Student: The target is a PKD domain-containing protein from Bacteroidota.

Target sequence: MRNSLLILLIFFFIPPMLHSQMTEITCTNGGEFCVGFSAENYAQVQITTPPPIPLPSNSTFTYIWTVRHQNGTTWIWHTNLDCKAIPIPWEGEYTIRVKILYVKKYQNYPFAAFWSNTIKVYGKQCQLDGVDAHKGN

Starting binder: MSAEELRDAVHSQIGDILDEGPSPASLEKLREYLRQFEAKAGPEDAKFLRRAKRGFAEFERRAQ

Backbone model:
């Protein structure tokens, strides 16, 4: 009689490691903006969920803000701040995202980067009662 | 710079001032962009220019 004890299928299930802590941005002052030049006319956007890798001690973040209007126009800003007042020059839909770069303080090249989510905001034309109806010359 | 490029520069400079606060250098940069834009602006830009000048004056008041 045979003792068969050799077939234990010991198979590690190794789950796929998907590091998908999403860096998040939020527009903190609404989602529709009158075209204008006061603070209320700009989309105030900030990072609300940081990238998943801690910042090493000899490094800093830099930020590449990308904004695209529905007409195809794209704006790109490089900043050292984790927030941005985004201009809204026209009516229509804008998409906004930021790329966060890990940069060694004395080097030109980033060594890691993460994209944020994409958010949408809208521009509208607003008229002030009395201003455009001014009488006289 | 073209009138469109100057308009974008005015918008962007105002954004920079909103981010970092008004400083003498940042205000002078905005003043110069507005001067250049006004020199190239047409009648269709009159509302834009009026609003931008109003915003600049507000920044100057805050910087005192």
């Amino acid at each position: 009689m045979r003792n068969s004890l050799l077939i234990l299928l010991i198979f590690f299930f190794i789950p796929p490691m998907l590091h998908s802590q999403m860096t998040e941005i939020t527009c903190t002052n609404g989602g529709e903006f009158c075209v204008g030049f006061s603070a209320e006319n700009y989309a105030q956007v900030q990072i609300t969920t940081p990238p998943p890798i801690p910042l090493p001690s000899n490094s800093t973040f830099t930020y590449i803000w990308t904004v695209r209007h529905q007409n195809g126009t794209t704006w790109i800003w490089h900043t050292n701040l984790d927030c941005k007042a985004i201009p809204i020059p026209w009516e229509g839909e804008y998409t906004i995202r930021v790329k966060i770069l890990y940069v060694k303080k004395y080097q030109n090249y980033p060594f890691a980067a993460f994209w944020s989510n994409t958010i949408k905001v809208y521009g509208k034309q607003c008229q002030l009662d009395g201003v455009d109806a001014h009488k006289g010359n | 710079m073209s009138a469109e490029e100057l308009r974008d520069a005015v918008h962007s400079q105002i954004g920079d001032i909103l981010d970092e606060g008004p400083s003498p250098a940042s205000l002078e940069k905005l003043r110069e962009y507005l001067r250049q834009f006004e020199a190239k602006a047409g009648p269709e830009d009159a509302k834009f220019l009026r609003r931008a000048k109003r915003g600049f004056a507000e920044f100057e008041r805050r910087a005192q």

Tutor: Every structure and binding outcome here comes from prediction, and nothing is measured.

Student: What happens with L to Q at position 18 and D to A at position 19, in the binder's first helix?

Tutor: Predicted binding is greatly improved, and this mutant becomes the working design. L18 rests on the target's Y42 and A85. Q18 stays against Y42, meets P87, and hydrogen-bonds to the target backbone at S38 and N41, which leucine's side chain cannot do. A19 gives up a salt bridge to target K84. The pose shifts, and binder R7 and D8 bond to the target backbone at T74 and I76. Neither edit can be credited alone.

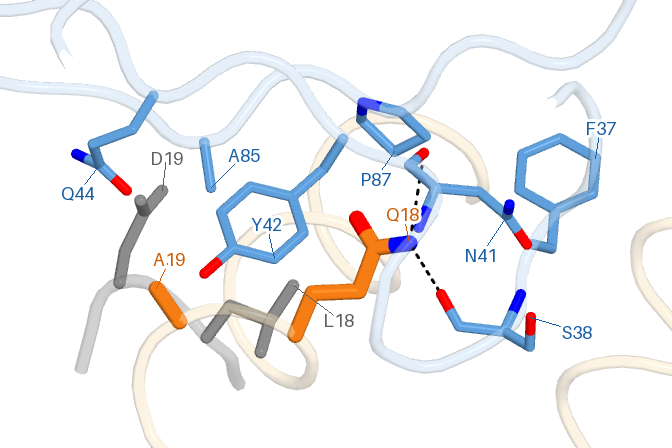
L to Q at position 18 and D to A at position 19 near target S38, N41 and Y42, with old side chains gray, new ones orange and target residues blue. Throughout, dashed lines are the polar contacts of just the one model drawn; some don't hold up in repeat predictions, and the text doesn't count them.

Student: And H to V at position 11 with Q to F at position 18?

Tutor: This mutant badly underperforms in silico, with no reliable pose. H11 lies against the target's F37, W75, W77 and P87 and bonds to the P87 backbone. Both replacements lack hydrogen-bonding side chains, and either could be responsible.

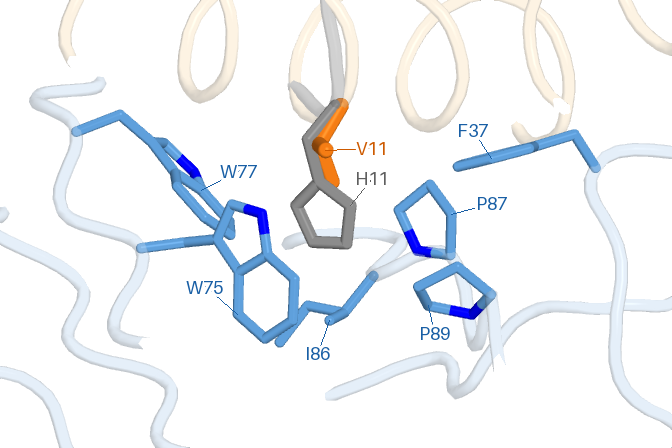
H to V at position 11, overlaid on the earlier pose, near target W75, W77 and P87.

Student: What about H to R at position 11 and E to D at position 58?

Tutor: Predicted affinity is much lower, and the pose is uncertain. E58, in the binder's third helix, only grazes target S38, so I suspect the long, charged arginine among aromatic rings.

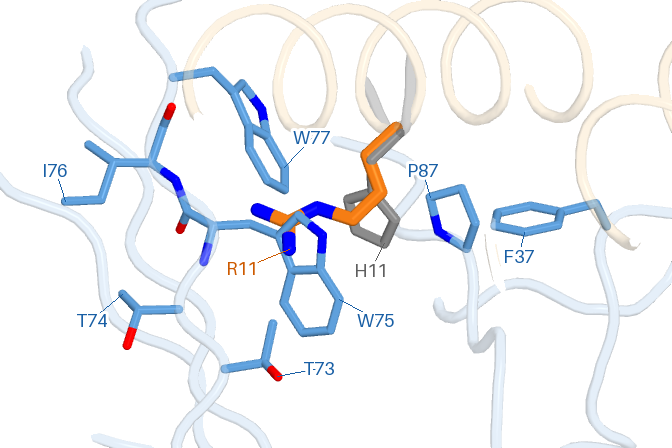
H to R at position 11, overlaid on the earlier pose, near target F37, W75 and W77.

Student: S to K at position 12 with R to Y at position 51?

Tutor: Predicted binding is sharply reduced, and no dependable pose emerges. S12 touches target W77 and hydrogen-bonds to K84, where a lysine might meet charge repulsion. Tyrosine may also disrupt R51's contacts with target F37 and the P89 backbone.

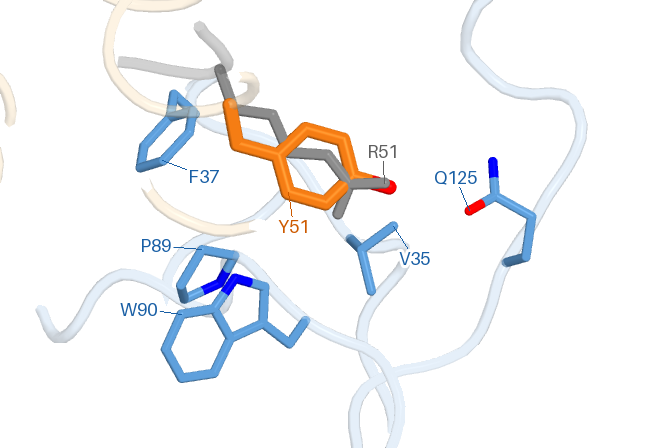
R to Y at position 51 near target F37, P89 and W90.

Student: How about H to M at position 11 and G to M at position 15?

Tutor: The mutant underperforms by a wide margin in silico. M11 keeps much of the histidine's packing but loses its hydrogen bond. G15 only brushes the target, whereas M15 presses on its W77, K84 and P87. The binder shifts and loses its bonds to the T74 and I76 backbone, perhaps displaced by the added bulk.

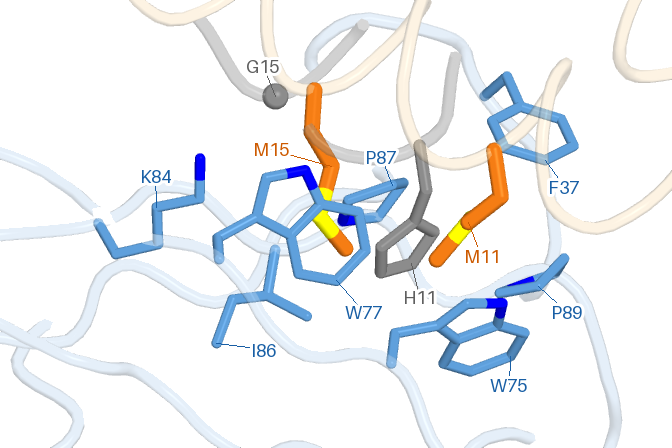
H to M at position 11 and G to M at position 15 near target W75, W77 and P87.

Student: D to N at position 8 with Q to R at position 18?

Tutor: Predicted affinity falls steeply, leaving no trustworthy pose. Asparagine could plausibly keep D8's bond to target I76, while arginine may be too long for Q18's backbone bonds, but this pair cannot settle it.

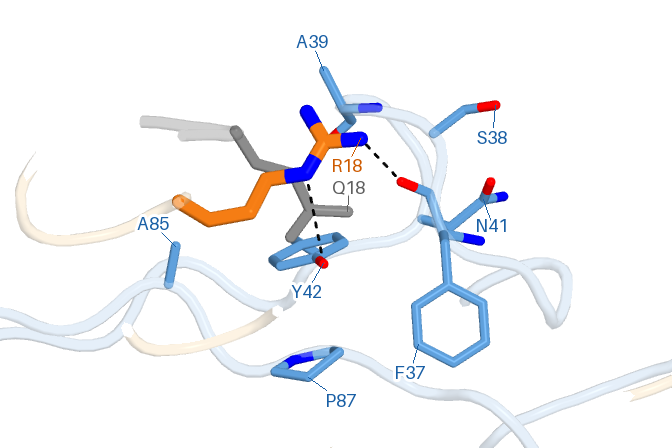
Q to R at position 18 near target S38, N41 and Y42.

Student: What does D to E at position 16 do alone?

Tutor: It greatly reduces predicted binding, and the binder has no clear placement. D16 forms a salt bridge with target K84. Glutamate keeps the charge, so its extra length may be the problem.

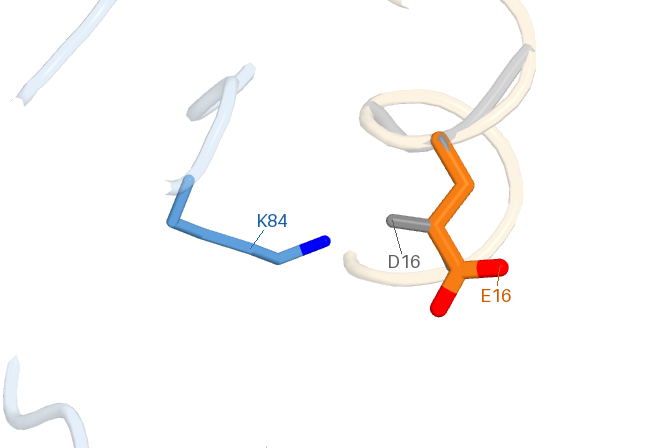
D to E at position 16, overlaid on the earlier pose, near target K84.

Student: And G to A at position 15?

Tutor: Predicted affinity is far lower, without a credible pose. G15 faces the target's K84, A85 and P87. The helix probably lies too close there for even a methyl group, which also fits the methionine result.

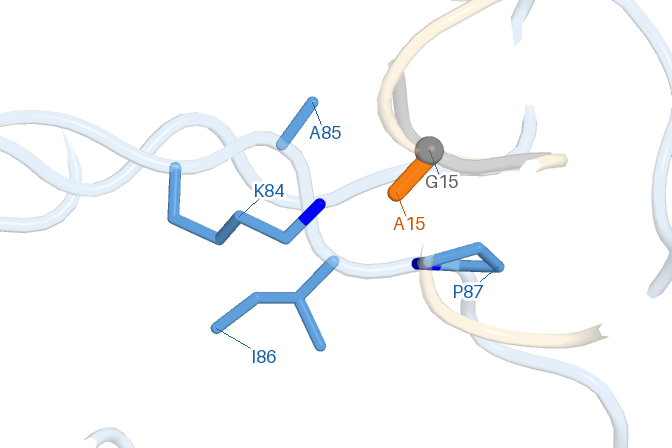
G to A at position 15, overlaid on the earlier pose, near target K84, A85 and P87.

Student: I to V at position 14 with R to L at position 62?

Tutor: The pair heavily underperforms in silico, and its pose is unresolved. I14 packs against target F37 and P87, and a shorter valine could leave a gap. R62 hardly meets target A39, though its edit may matter too.

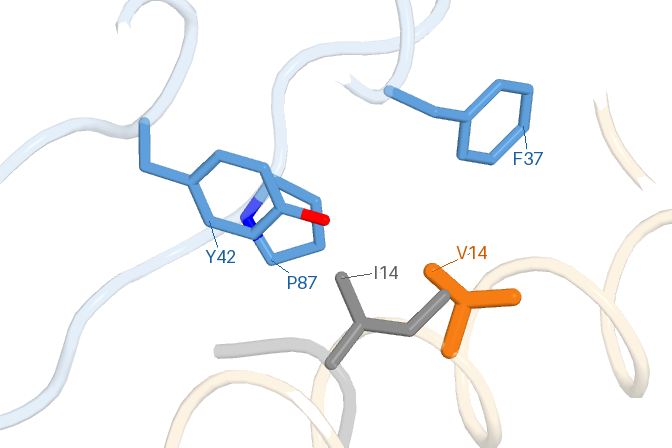
I to V at position 14 near target F37, Y42 and P87.

Student: E to D at position 4?

Tutor: Predicted binding is essentially unchanged, so the working design stays. E4 just skims target T74 and D4 makes no lasting contact, suggesting little depends on this position.

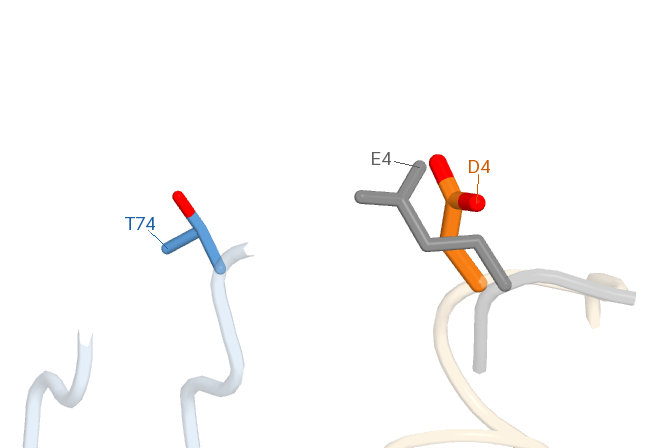
E to D at position 4 near target T74.

Student: What about D to N at position 8 with R to L at position 51?

Tutor: This mutant strongly outperforms in silico and becomes the working design. N8 keeps the bond to the target's I76 backbone and extends its packing from W75 to I76 and W77. L51 trades arginine's bond to P89 for packing on P89 and W90, and stays against F37. Removing charges beside these nonpolar residues may help, though the edits share the credit. The earlier loss with N8 now points toward R18.

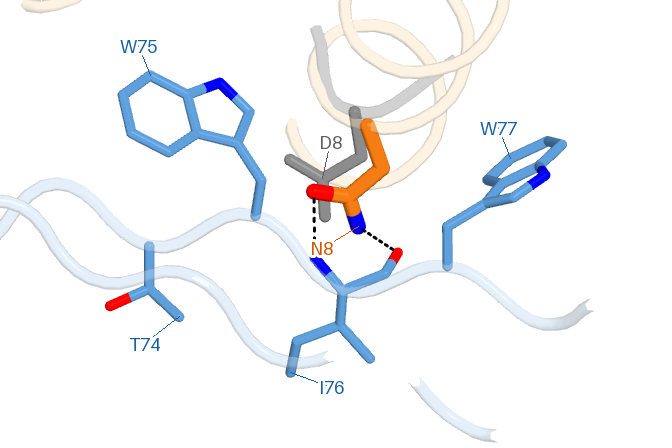
D to N at position 8 near target W75, I76 and W77.

Student: N to E at position 8 and H to N at position 11?

Tutor: Predicted binding is much reduced, with no settled pose. Glutamate brings charge back beside target W75, and asparagine removes the ring lying against W75 and P87. Either could hurt.

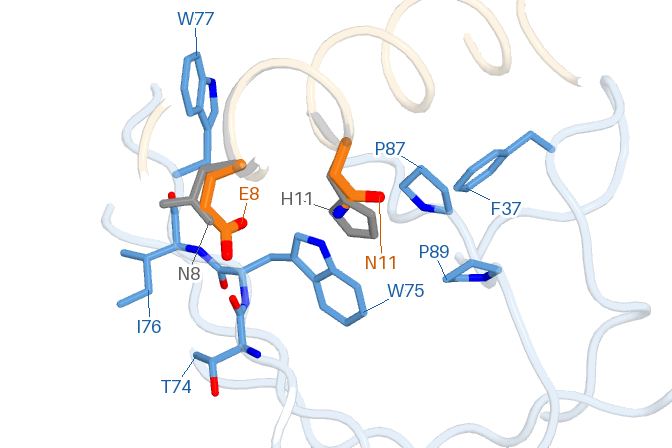
N to E at position 8 and H to N at position 11, overlaid on the earlier pose, near target W75, I76 and P87.

Student: H to F at position 11?

Tutor: Predicted affinity is higher, and this becomes the working design. F11 loses the bond to the target's P87 backbone but keeps W75 and P87 and adds V67, W77, I86 and P89. Filling this hydrophobic pocket with a larger ring apparently outweighs the lost bond.

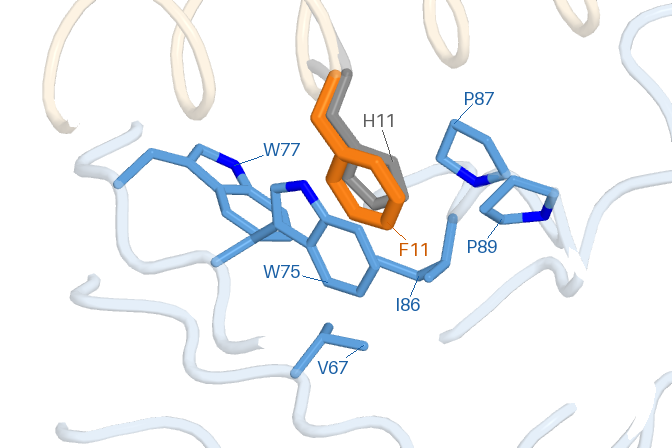
H to F at position 11 near target V67, W75, W77, I86, P87 and P89.

Student: L to K at position 51?

Tutor: Predicted binding holds about level, and L51 stays. In the working design it touches target W90. Lysine instead meets F37, P89, G136 and N137 and bonds to the P89 backbone, with no net benefit.

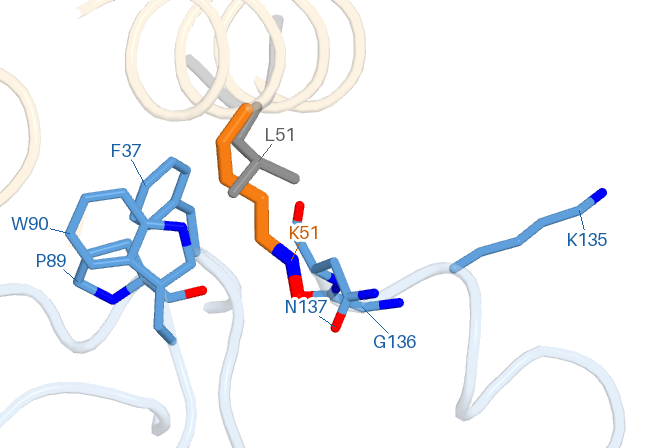
L to K at position 51 near target F37, P89 and W90.

Student: What about N to E at position 8 by itself?

Tutor: Predicted affinity is much lower. E8 keeps the same contacts with target W75 and I76, although binder R7 slips off W75. The contacts hardly explain so large a drop; length or charge may be the cause.

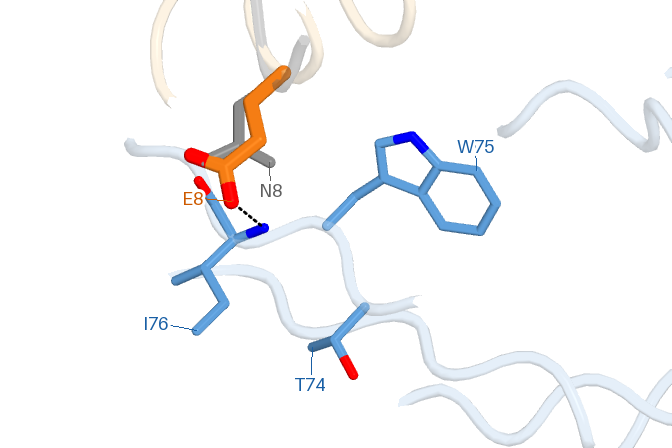
N to E at position 8 near target T74, W75 and I76.

Student: R to Q at position 7 with L to F at position 51?

Tutor: The mutant performs about equally in silico, so neither edit is kept. Q7 preserves R7's packing on target W75 and its bond to the T74 backbone, suggesting the charge is dispensable. F51 exchanges W90 for F37, I88 and P89.

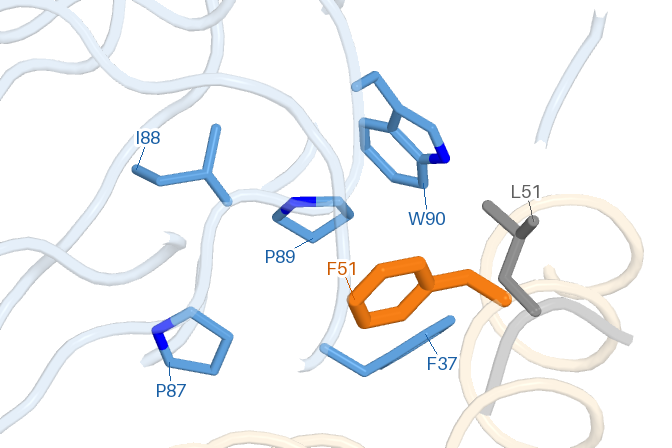
L to F at position 51 near target F37, I88, P89 and W90.

Student: Q to S at position 18 with F to N at position 48?

Tutor: Predicted binding is severely reduced, and no convincing pose remains. Serine may be too short to reach the target backbone at S38 and N41, while asparagine removes a ring packed against target W75 and W90.

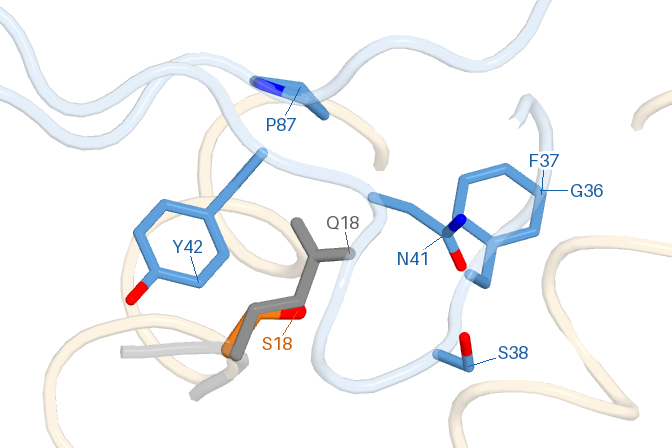
Q to S at position 18 near target S38, N41 and Y42.

Student: N to I at position 8 and Q to F at position 18?

Tutor: This mutant underperforms greatly in silico and lacks a definite pose. Neither new side chain can hydrogen-bond to the target backbone, as N8 does at I76 and Q18 at S38 and N41. Their separate effects are unknown.

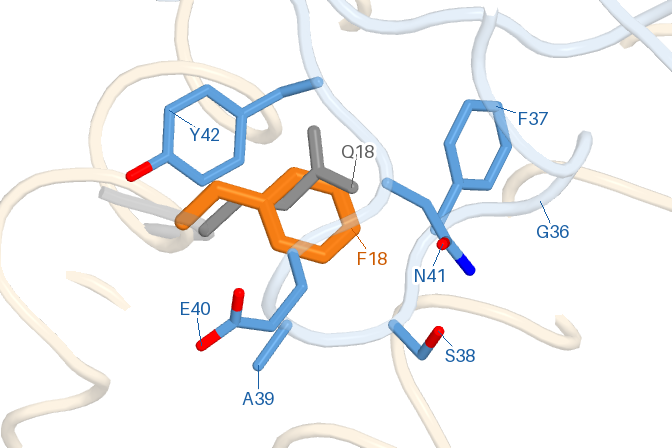
Q to F at position 18, overlaid on the earlier pose, near target S38, N41 and Y42.

Student: Which design is best overall?

Tutor: The working design with N8, F11, Q18, A19 and L51. Its modelled interface is confident, and it far outperforms the start in silico.

Final binder: MSAEELRNAVFSQIGDIQAEGPSPASLEKLREYLRQFEAKAGPEDAKFLRLAKRGFAEFERRAQ

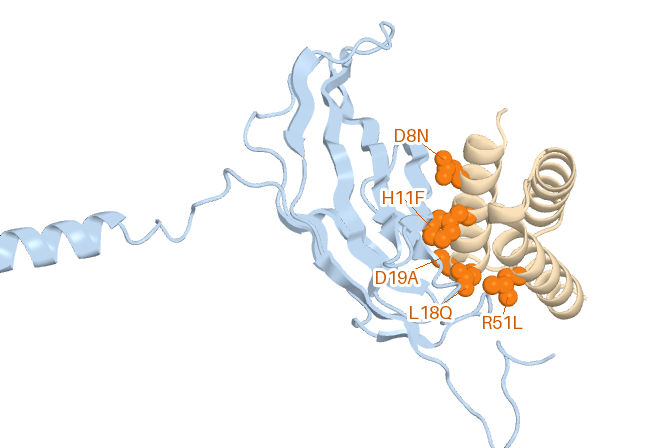
The final complex, with the target pale blue, the binder pale orange and side chains that differ from the start as orange spheres.

Student: What does this target want from a binder?

Tutor: The predictions favor a closely seated first helix, with phenylalanine at position 11 in the pocket lined by the target's W75, W77 and P87. On either side, they favor the amides N8 and Q18 bonding to exposed target backbone. They also favor glycine at position 15 and aspartate at position 16, paired with target K84.

Binder S12, I14 and F48 look worth keeping for their contacts with target K84, F37 and W90 respectively, though their edits, like those of Q18, come only in pairs. Positions 4, 7 and 51 appear more tolerant. The clearest things to avoid for predicted binding are added bulk at position 15 and glutamate at position 8 or 16.